Q: An aspartate in a loop of the target, an HMA domain-containing protein, faces an antibody Fv.

The target sequence: MEHIEIRIDGMSCGGCVASVTRALQAVDGVKTVSVTLDPPQARVDFDAADTDAAEIERAVEDAGYDVIR

The starting Fv: VH: QVQLVESGGGVVRPGRSLRLSCAASGFTFSHFGMNWVRQAPGKGLEWVAYISSDGDDIYYRDSVKGRFTISRDDSKNTLYLQMNSLRTEDTAVYYCARGQEVYITDDTYVIFMDVWGLGTTVTVSS VL: DIVMTQSPLSLSVTPGEPASISCRSSQSVVASNGQNGLDWYLQKPGHSPQLLIYLASFRHSGVPDRFSGSGSGTEYTLKISRVEAEDVGVYYCMQGLQTPYTFGQGTKLEIK

Modelled complex:
Amino acid sequence: MEHIEIRIDGMSCGGCVASVTRALQAVDGVKTVSVTLDPPQARVDFDAADTDAAEIERAVEDAGYDVIR
Amino acid sequence: QVQLVESGGGVVRPGRSLRLSCAASGFTFSHFGMNWVRQAPGKGLEWVAYISSDGDDIYYRDSVKGRFTISRDDSKNTLYLQMNSLRTEDTAVYYCARGQEVYITDDTYVIFMDVWGLGTTVTVSS
Amino acid sequence: DIVMTQSPLSLSVTPGEPASISCRSSQSVVASNGQNGLDWYLQKPGHSPQLLIYLASFRHSGVPDRFSGSGSGTEYTLKISRVEAEDVGVYYCMQGLQTPYTFGQGTKLEIK
């Protein structure tokens, strides 16, 4: 079980938090997702056998939000 | 810089009304759910009411349902608590508290209260 | 309603020594997606409450790393690895999973 924290730009509402949460929960191998507006980030636990940080970050971007490194 | 300031507390007799206000600054008010939490003298914390960021979910503790109304005016960055039919057991310091909504599903979430005001005192006595 | 029960209700600690506070809920406070709907707050004497730990284990911004939270299901623990004088106050757990949101009774921490 691995963990990543992803800073996210462009989340401006509760609907944005729900949308990012849904997008990340849909990634195979993601186990838990916690998205907050302040700080604006997602905390993700995942199985490295099924996914990786790059795929998870792409899911945020595909949902329409910028990942900040 | 993030700040919540309550006002509107006072001393009133049972059966009367008060309206509390909570002025928010330093953050985008419409993005966060808001709570009222009270503390009777010498007692613990007691949640009173919640209003979601979009205003669609409104909840109260049972002992205040039908007497208290939580509302928000996002254009004024202000949270309100209208307290009618006040009772001596409503005597407390009332805090407003910013809620972060952490979603479980599209429609459900857990909350935590990350910013608290200084409180305003309500005393209901005969 | 979910009842939150804290233990102990009062705690007297020598500075530099550890402290531990437990919080038990009458039913699980874990959401269907595995998130822990359990937070810890500190109310210092004469002040409003402040968030310490959210979602069981995440420290709020500015909270020293000597504070840690753990637990799952119905049993949660706040630990202070080395108590300092500024840690004096009343500690509350709260469940934020379902309304009515409910606090524990509080644990008063004092310095011996």

How does the Fv meet that aspartate and its surroundings?

A: Target Asp38 forms a salt bridge with HC Arg98, rests against HC Phe32 and hydrogen-bonds through its backbone to HC Gln100. HC Tyr103 lies against a target helix, while the light chain meets the strands. HC and LC mark the binder's heavy and light chains, each numbered sequentially. Every structure and outcome here is a computed view of the interface, not a laboratory measurement.

Q: Explain what HC p.Asp106Gln + LC p.Leu55Ser does to binding.

A: It is predicted to impair binding, so the start remains the working design. HC Asp106 has no stable contact beforehand, while LC Leu55 in CDR-L2 rests on target Ser34. Serine may be too small to cover that spot, but the mutant cannot be placed reliably, and either edit could be responsible.

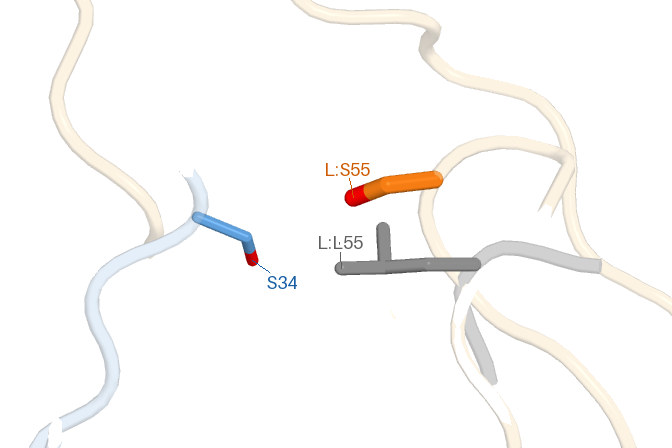
LC p.Leu55Ser beside target Ser34, with the old side chain gray, the new one orange and the target blue. In every panel, a dashed line is a polar contact in that particular model; some don't hold up in repeat predictions, and the text doesn't count them.

Q: Summarise the binding consequence of HC p.Arg98Gln + HC p.Tyr103Phe.

A: Greatly reduced binding is predicted. In CDR-H3, glutamine lacks the charge that pairs with target Asp38, and phenylalanine removes the hydroxyl from a ring lying on target Gly14, Val17 and Ala18. Losing the salt bridge is a plausible cause, though no dependable pose confirms it.

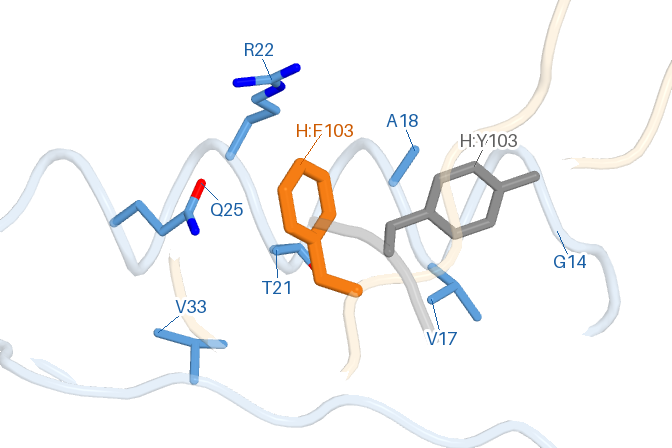
HC p.Tyr103Phe near target Gly14, Val17, Ala18 and Thr21.

Q: What happens when the binder carries LC p.Asn33Ser + LC p.Leu55Lys + LC p.Phe58Ser?

A: Predicted binding deteriorates sharply. Originally LC Asn33 grazes target Gln25, LC Leu55 meets target Ser34 and LC Phe58 covers target Arg43. The new contacts are uncertain, but losing nonpolar surface while adding positive charge near an arginine may be costly.

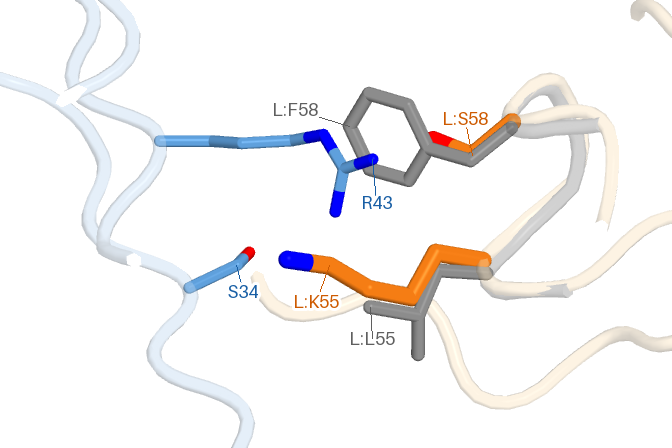
LC p.Phe58Ser + LC p.Leu55Lys, overlaid on the earlier pose, with target Ser34 and Arg43.

Q: Is HC p.Glu101Val + HC p.Tyr103Val + LC p.Phe58Tyr better, worse or the same as the working design?

A: Worse, by prediction, with no settled pose. HC Glu101 has no lasting contact to lose, and LC 58 stays aromatic. Valine at HC 103 may fall short of the target helix that tyrosine reaches, although the edits cannot be separated.

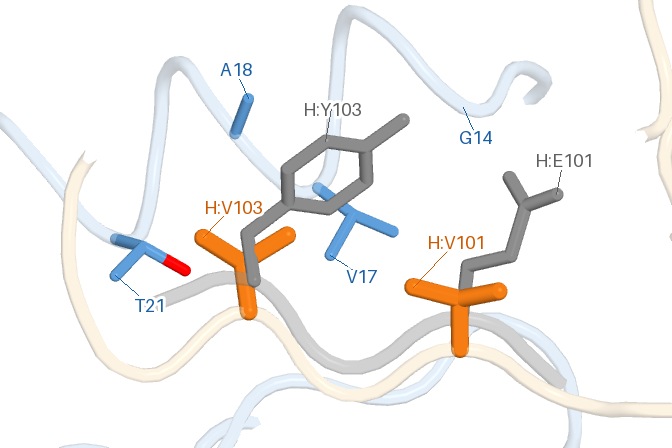
HC p.Tyr103Val + HC p.Glu101Val with target Gly14, Val17, Ala18 and Thr21.

Q: Does HC p.His31Ser + HC p.Gln100Asn + LC p.Tyr54Ser weaken or strengthen the association?

A: It is expected to weaken it greatly. HC His31 only brushes target Ser12 and Leu37, but HC Gln100 hydrogen-bonds to the target Asp38 backbone, and framework residue LC Tyr54 to target Arg43. Shorter side chains may not span those gaps, though their placement is unresolved.

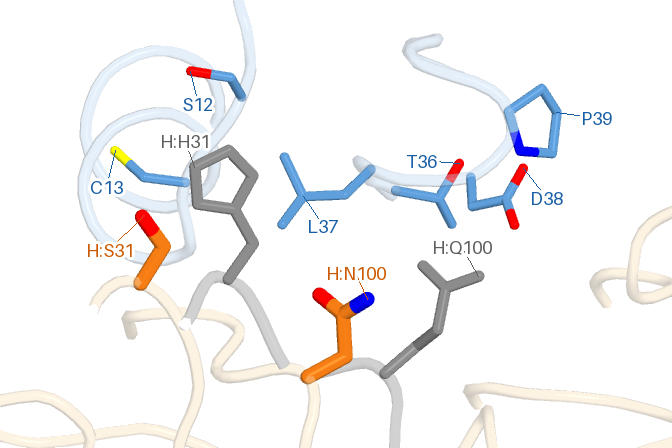
HC p.Gln100Asn + HC p.His31Ser near target Ser12, Cys13, Leu37 and Asp38.

Q: What does HC p.Ser53Asn + HC p.Asp106Leu + LC p.Phe58Arg do to binding?

A: It severely impairs modelled binding. Neither original HC residue holds a steady contact, whereas the LC edit puts a positive charge where phenylalanine meets target Arg43. Repulsion is a reasonable guess, without a trustworthy pose to check it against.

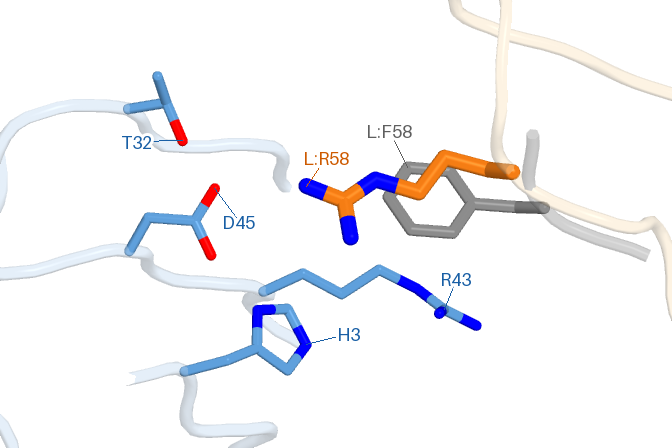
LC p.Phe58Arg with target His3, Thr32, Arg43 and Asp45.

Q: Sum up the consequence of HC p.Ser53Tyr.

A: Greatly enhanced binding is predicted, and this mutant becomes the working design. Serine at this CDR-H2 position has no steady partner, but tyrosine reaches target Gly14, and HC Tyr103 gains contact with target Thr21. Glycine leaves the backbone exposed, which probably suits a broad, flat ring.

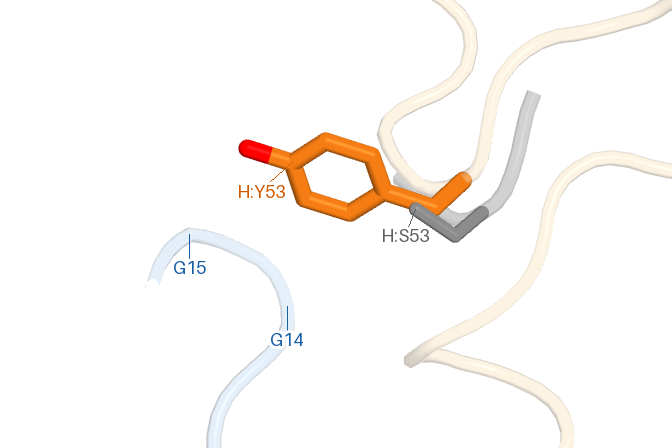
HC p.Ser53Tyr beside target Gly14 and Gly15.

Q: What happens to binding with LC p.Phe58Ile?

A: It is predicted to improve, and the edit is carried forward. Isoleucine lies against target Arg43 as phenylalanine does, while LC Tyr54 loses its hydrogen bond to that arginine. A ring seems unnecessary here, but the contacts do not explain the gain.

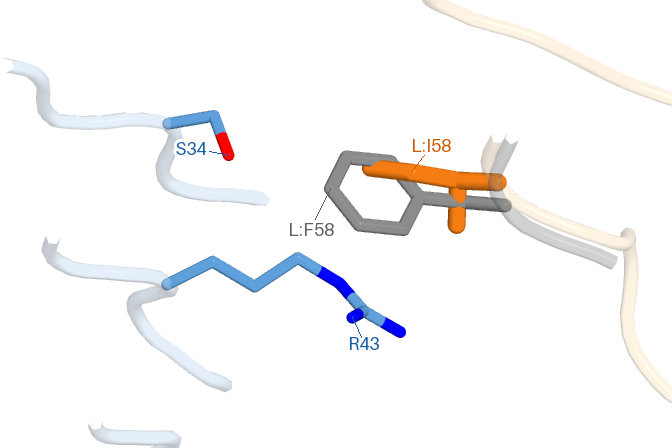
LC p.Phe58Ile with target Ser34 and Arg43.

Q: Is HC p.Tyr53Met better, worse or the same?

A: Far worse in predicted binding, so tyrosine stays. In the working design its ring spans target Gly14 and Gly15, whereas methionine meets only Gly14. A flexible chain probably covers this backbone less well than a rigid ring.

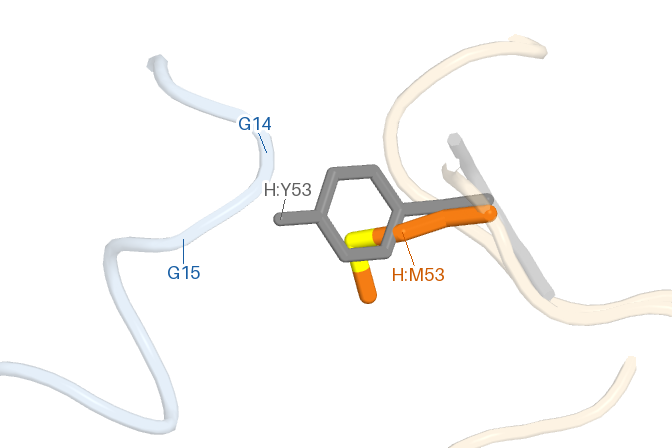
HC p.Tyr53Met beside target Gly14 and Gly15.

Q: Does LC p.Tyr54Asp weaken or strengthen the association?

A: It greatly weakens the computed association. Tyrosine only skims target Thr36, and aspartate finds no stable partner. Elsewhere, HC His31 loses target Cys13 and HC Ile104 loses its backbone hydrogen bond to target Gln25, while HC Tyr53, Arg98 and Tyr103 gain packing on target Cys13, Asp38 and Gly14, respectively. Such scattered shifts suggest this framework tyrosine helps orient the Fv.

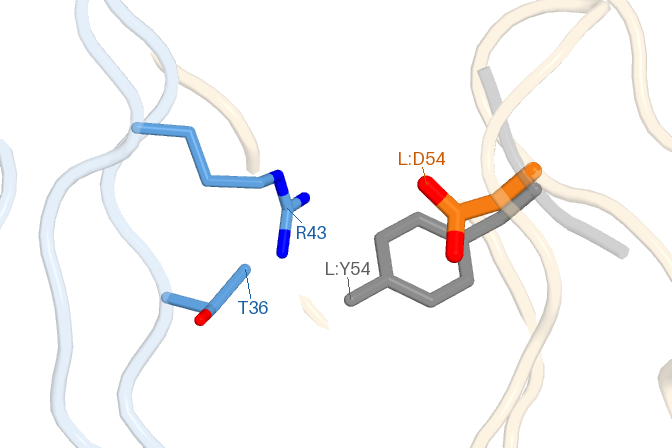
LC p.Tyr54Asp with target Thr36 and Arg43.

Q: Explain what HC p.His31Ala + LC p.Gln35Ile + LC p.Ile58Asn does.

A: It enhances predicted binding, and all three edits enter the working design. In CDR-H1, HC Ala31 keeps target Cys13 but gives up histidine's packing and hydrogen bond at target Ser12. In CDR-L1, LC Ile35 trades a hydrogen bond to the target Val33 backbone for packing against target Ser34. LC Asn58 still touches target Arg43 and adds a hydrogen bond to it, and LC Tyr54 regains its own. No single edit can take the credit.

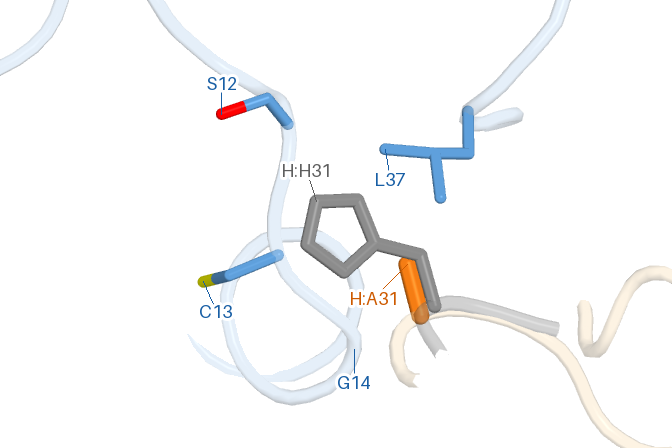
HC p.His31Ala near target Ser12, Cys13, Gly14 and Leu37.

Q: Summarise the binding consequence of LC p.Asn33Thr + LC p.Asn58Ile.

A: Enhanced binding is predicted, and both edits are kept. LC Asn33 only brushes target Gln25 and Lys31 through Val33, whereas threonine makes a backbone hydrogen bond to target Thr32. Target Arg43 keeps its packing with LC 58 but loses the hydrogen bonds from there and from LC Tyr54, while HC Phe32 regains target Asp38. Branched threonine may steady CDR-L1, though its share is not isolated.

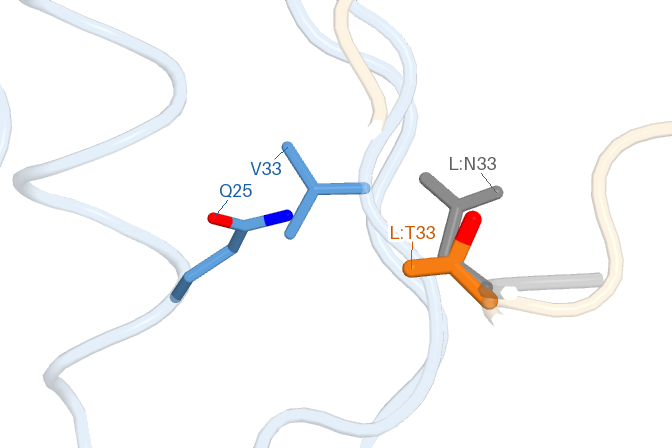
LC p.Asn33Thr with target Gln25 and Val33.

Q: What happens when the binder carries HC p.Asp114Arg + LC p.Tyr54Thr?

A: Binding is expected to deteriorate sharply. HC Asp114 sits near the similarly charged target Asp38, so reversal looks attractive, yet no reliable pose emerges. Arginine might disturb CDR-H3, or the cost may come from replacing LC Tyr54, which lightly touches target Thr36, Pro39 and Arg43.

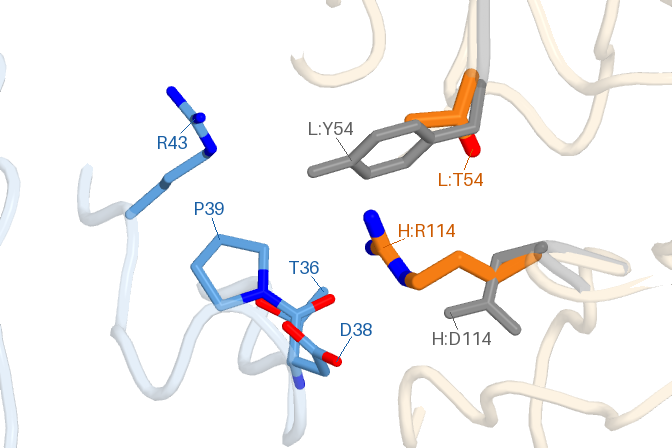
HC p.Asp114Arg + LC p.Tyr54Thr, overlaid on the earlier pose, with target Thr36, Asp38, Pro39 and Arg43.

Q: Is HC p.Phe32Arg better, worse or the same as the working design?

A: Far worse, by prediction. This CDR-H1 phenylalanine rests on target Leu37 and Asp38. Arginine could in principle pair with the aspartate, but the mutant has no convincing placement, suggesting that nonpolar packing matters more here.

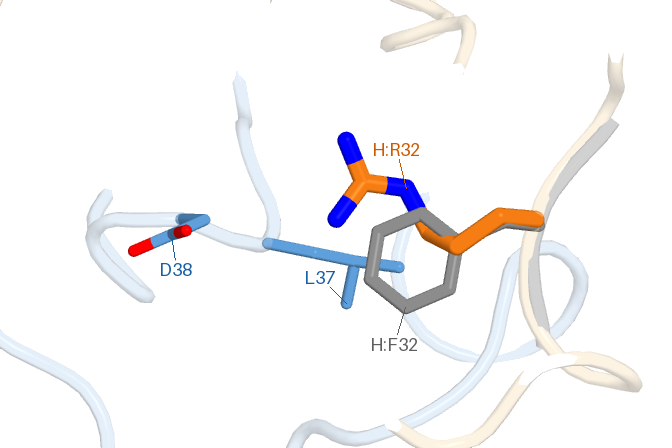
HC p.Phe32Arg beside target Leu37 and Asp38.

Q: Does LC p.Ala56Gly weaken or strengthen the association?

A: Neither, as predicted binding stays about level, and alanine is retained. Neither residue holds a target contact at this CDR-L2 position, which probably explains the indifference.

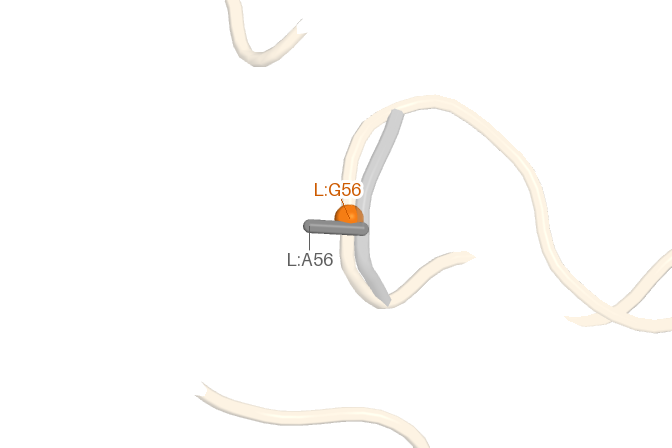
LC p.Ala56Gly, with no target residue close enough to draw.

Q: What does HC p.Tyr53Gln + HC p.Gln100Tyr + HC p.Val102Tyr do to binding?

A: It severely impairs predicted binding and is set aside. The edits remove the ring over target Gly14 and Gly15, replace the amide bonded to the backbone of target Leu37 and Asp38, and add bulk where valine meets target Ser34. With the pose unresolved, any of these could contribute.

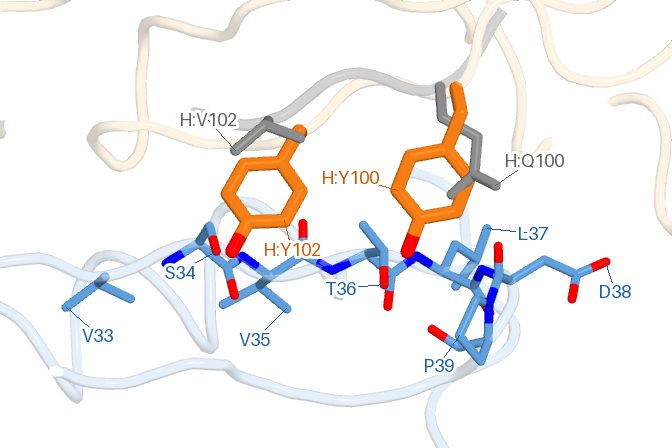
HC p.Gln100Tyr + HC p.Val102Tyr, overlaid on the earlier pose, along target Val33 through Pro39.

Q: Which design comes out best overall?

A: The one carrying HC p.His31Ala + HC p.Ser53Tyr + LC p.Asn33Thr + LC p.Gln35Ile + LC p.Phe58Ile. It is predicted to bind far better than the start, with a confidently modelled interface.

Its sequence: VH: QVQLVESGGGVVRPGRSLRLSCAASGFTFSAFGMNWVRQAPGKGLEWVAYISYDGDDIYYRDSVKGRFTISRDDSKNTLYLQMNSLRTEDTAVYYCARGQEVYITDDTYVIFMDVWGLGTTVTVSS VL: DIVMTQSPLSLSVTPGEPASISCRSSQSVVASTGINGLDWYLQKPGHSPQLLIYLASIRHSGVPDRFSGSGSGTEYTLKISRVEAEDVGVYYCMQGLQTPYTFGQGTKLEIK

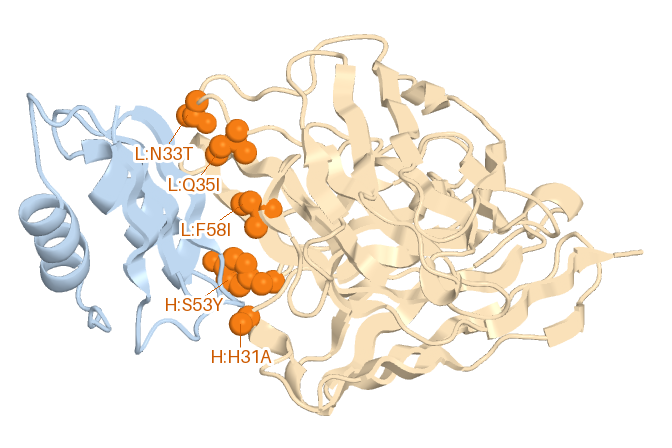
The whole final complex, with the target pale blue, the binder pale orange and side chains that differ from the start as orange spheres.

Q: What does this target want from a binder?

A: The predictions most clearly favor aromatic rings on its loops: HC Tyr53 over target Gly14 and Gly15, and HC Phe32 against target Leu37 and Asp38. The favored design also gives that aspartate a positive partner, HC Arg98, and an amide for its backbone, HC Gln100, though these are only ever changed alongside other edits.

Along the helix, HC Tyr103 covers target Val17, Ala18 and Thr21, HC Asp106 pairs with target Arg22, and the HC Ile104 backbone bonds to target Gln25. On the strands, nonpolar HC Val102 and Phe112 meet target Ser34 and Thr36, LC Thr33 bonds to target Thr32, and isoleucine at LC 58 is preferred to phenylalanine against target Arg43.

The predictions argue against serine or methionine at HC 53, arginine at HC 32 and, less certainly, positive charge near target Arg43. They also favor keeping LC Tyr54, however slight its direct contact looks.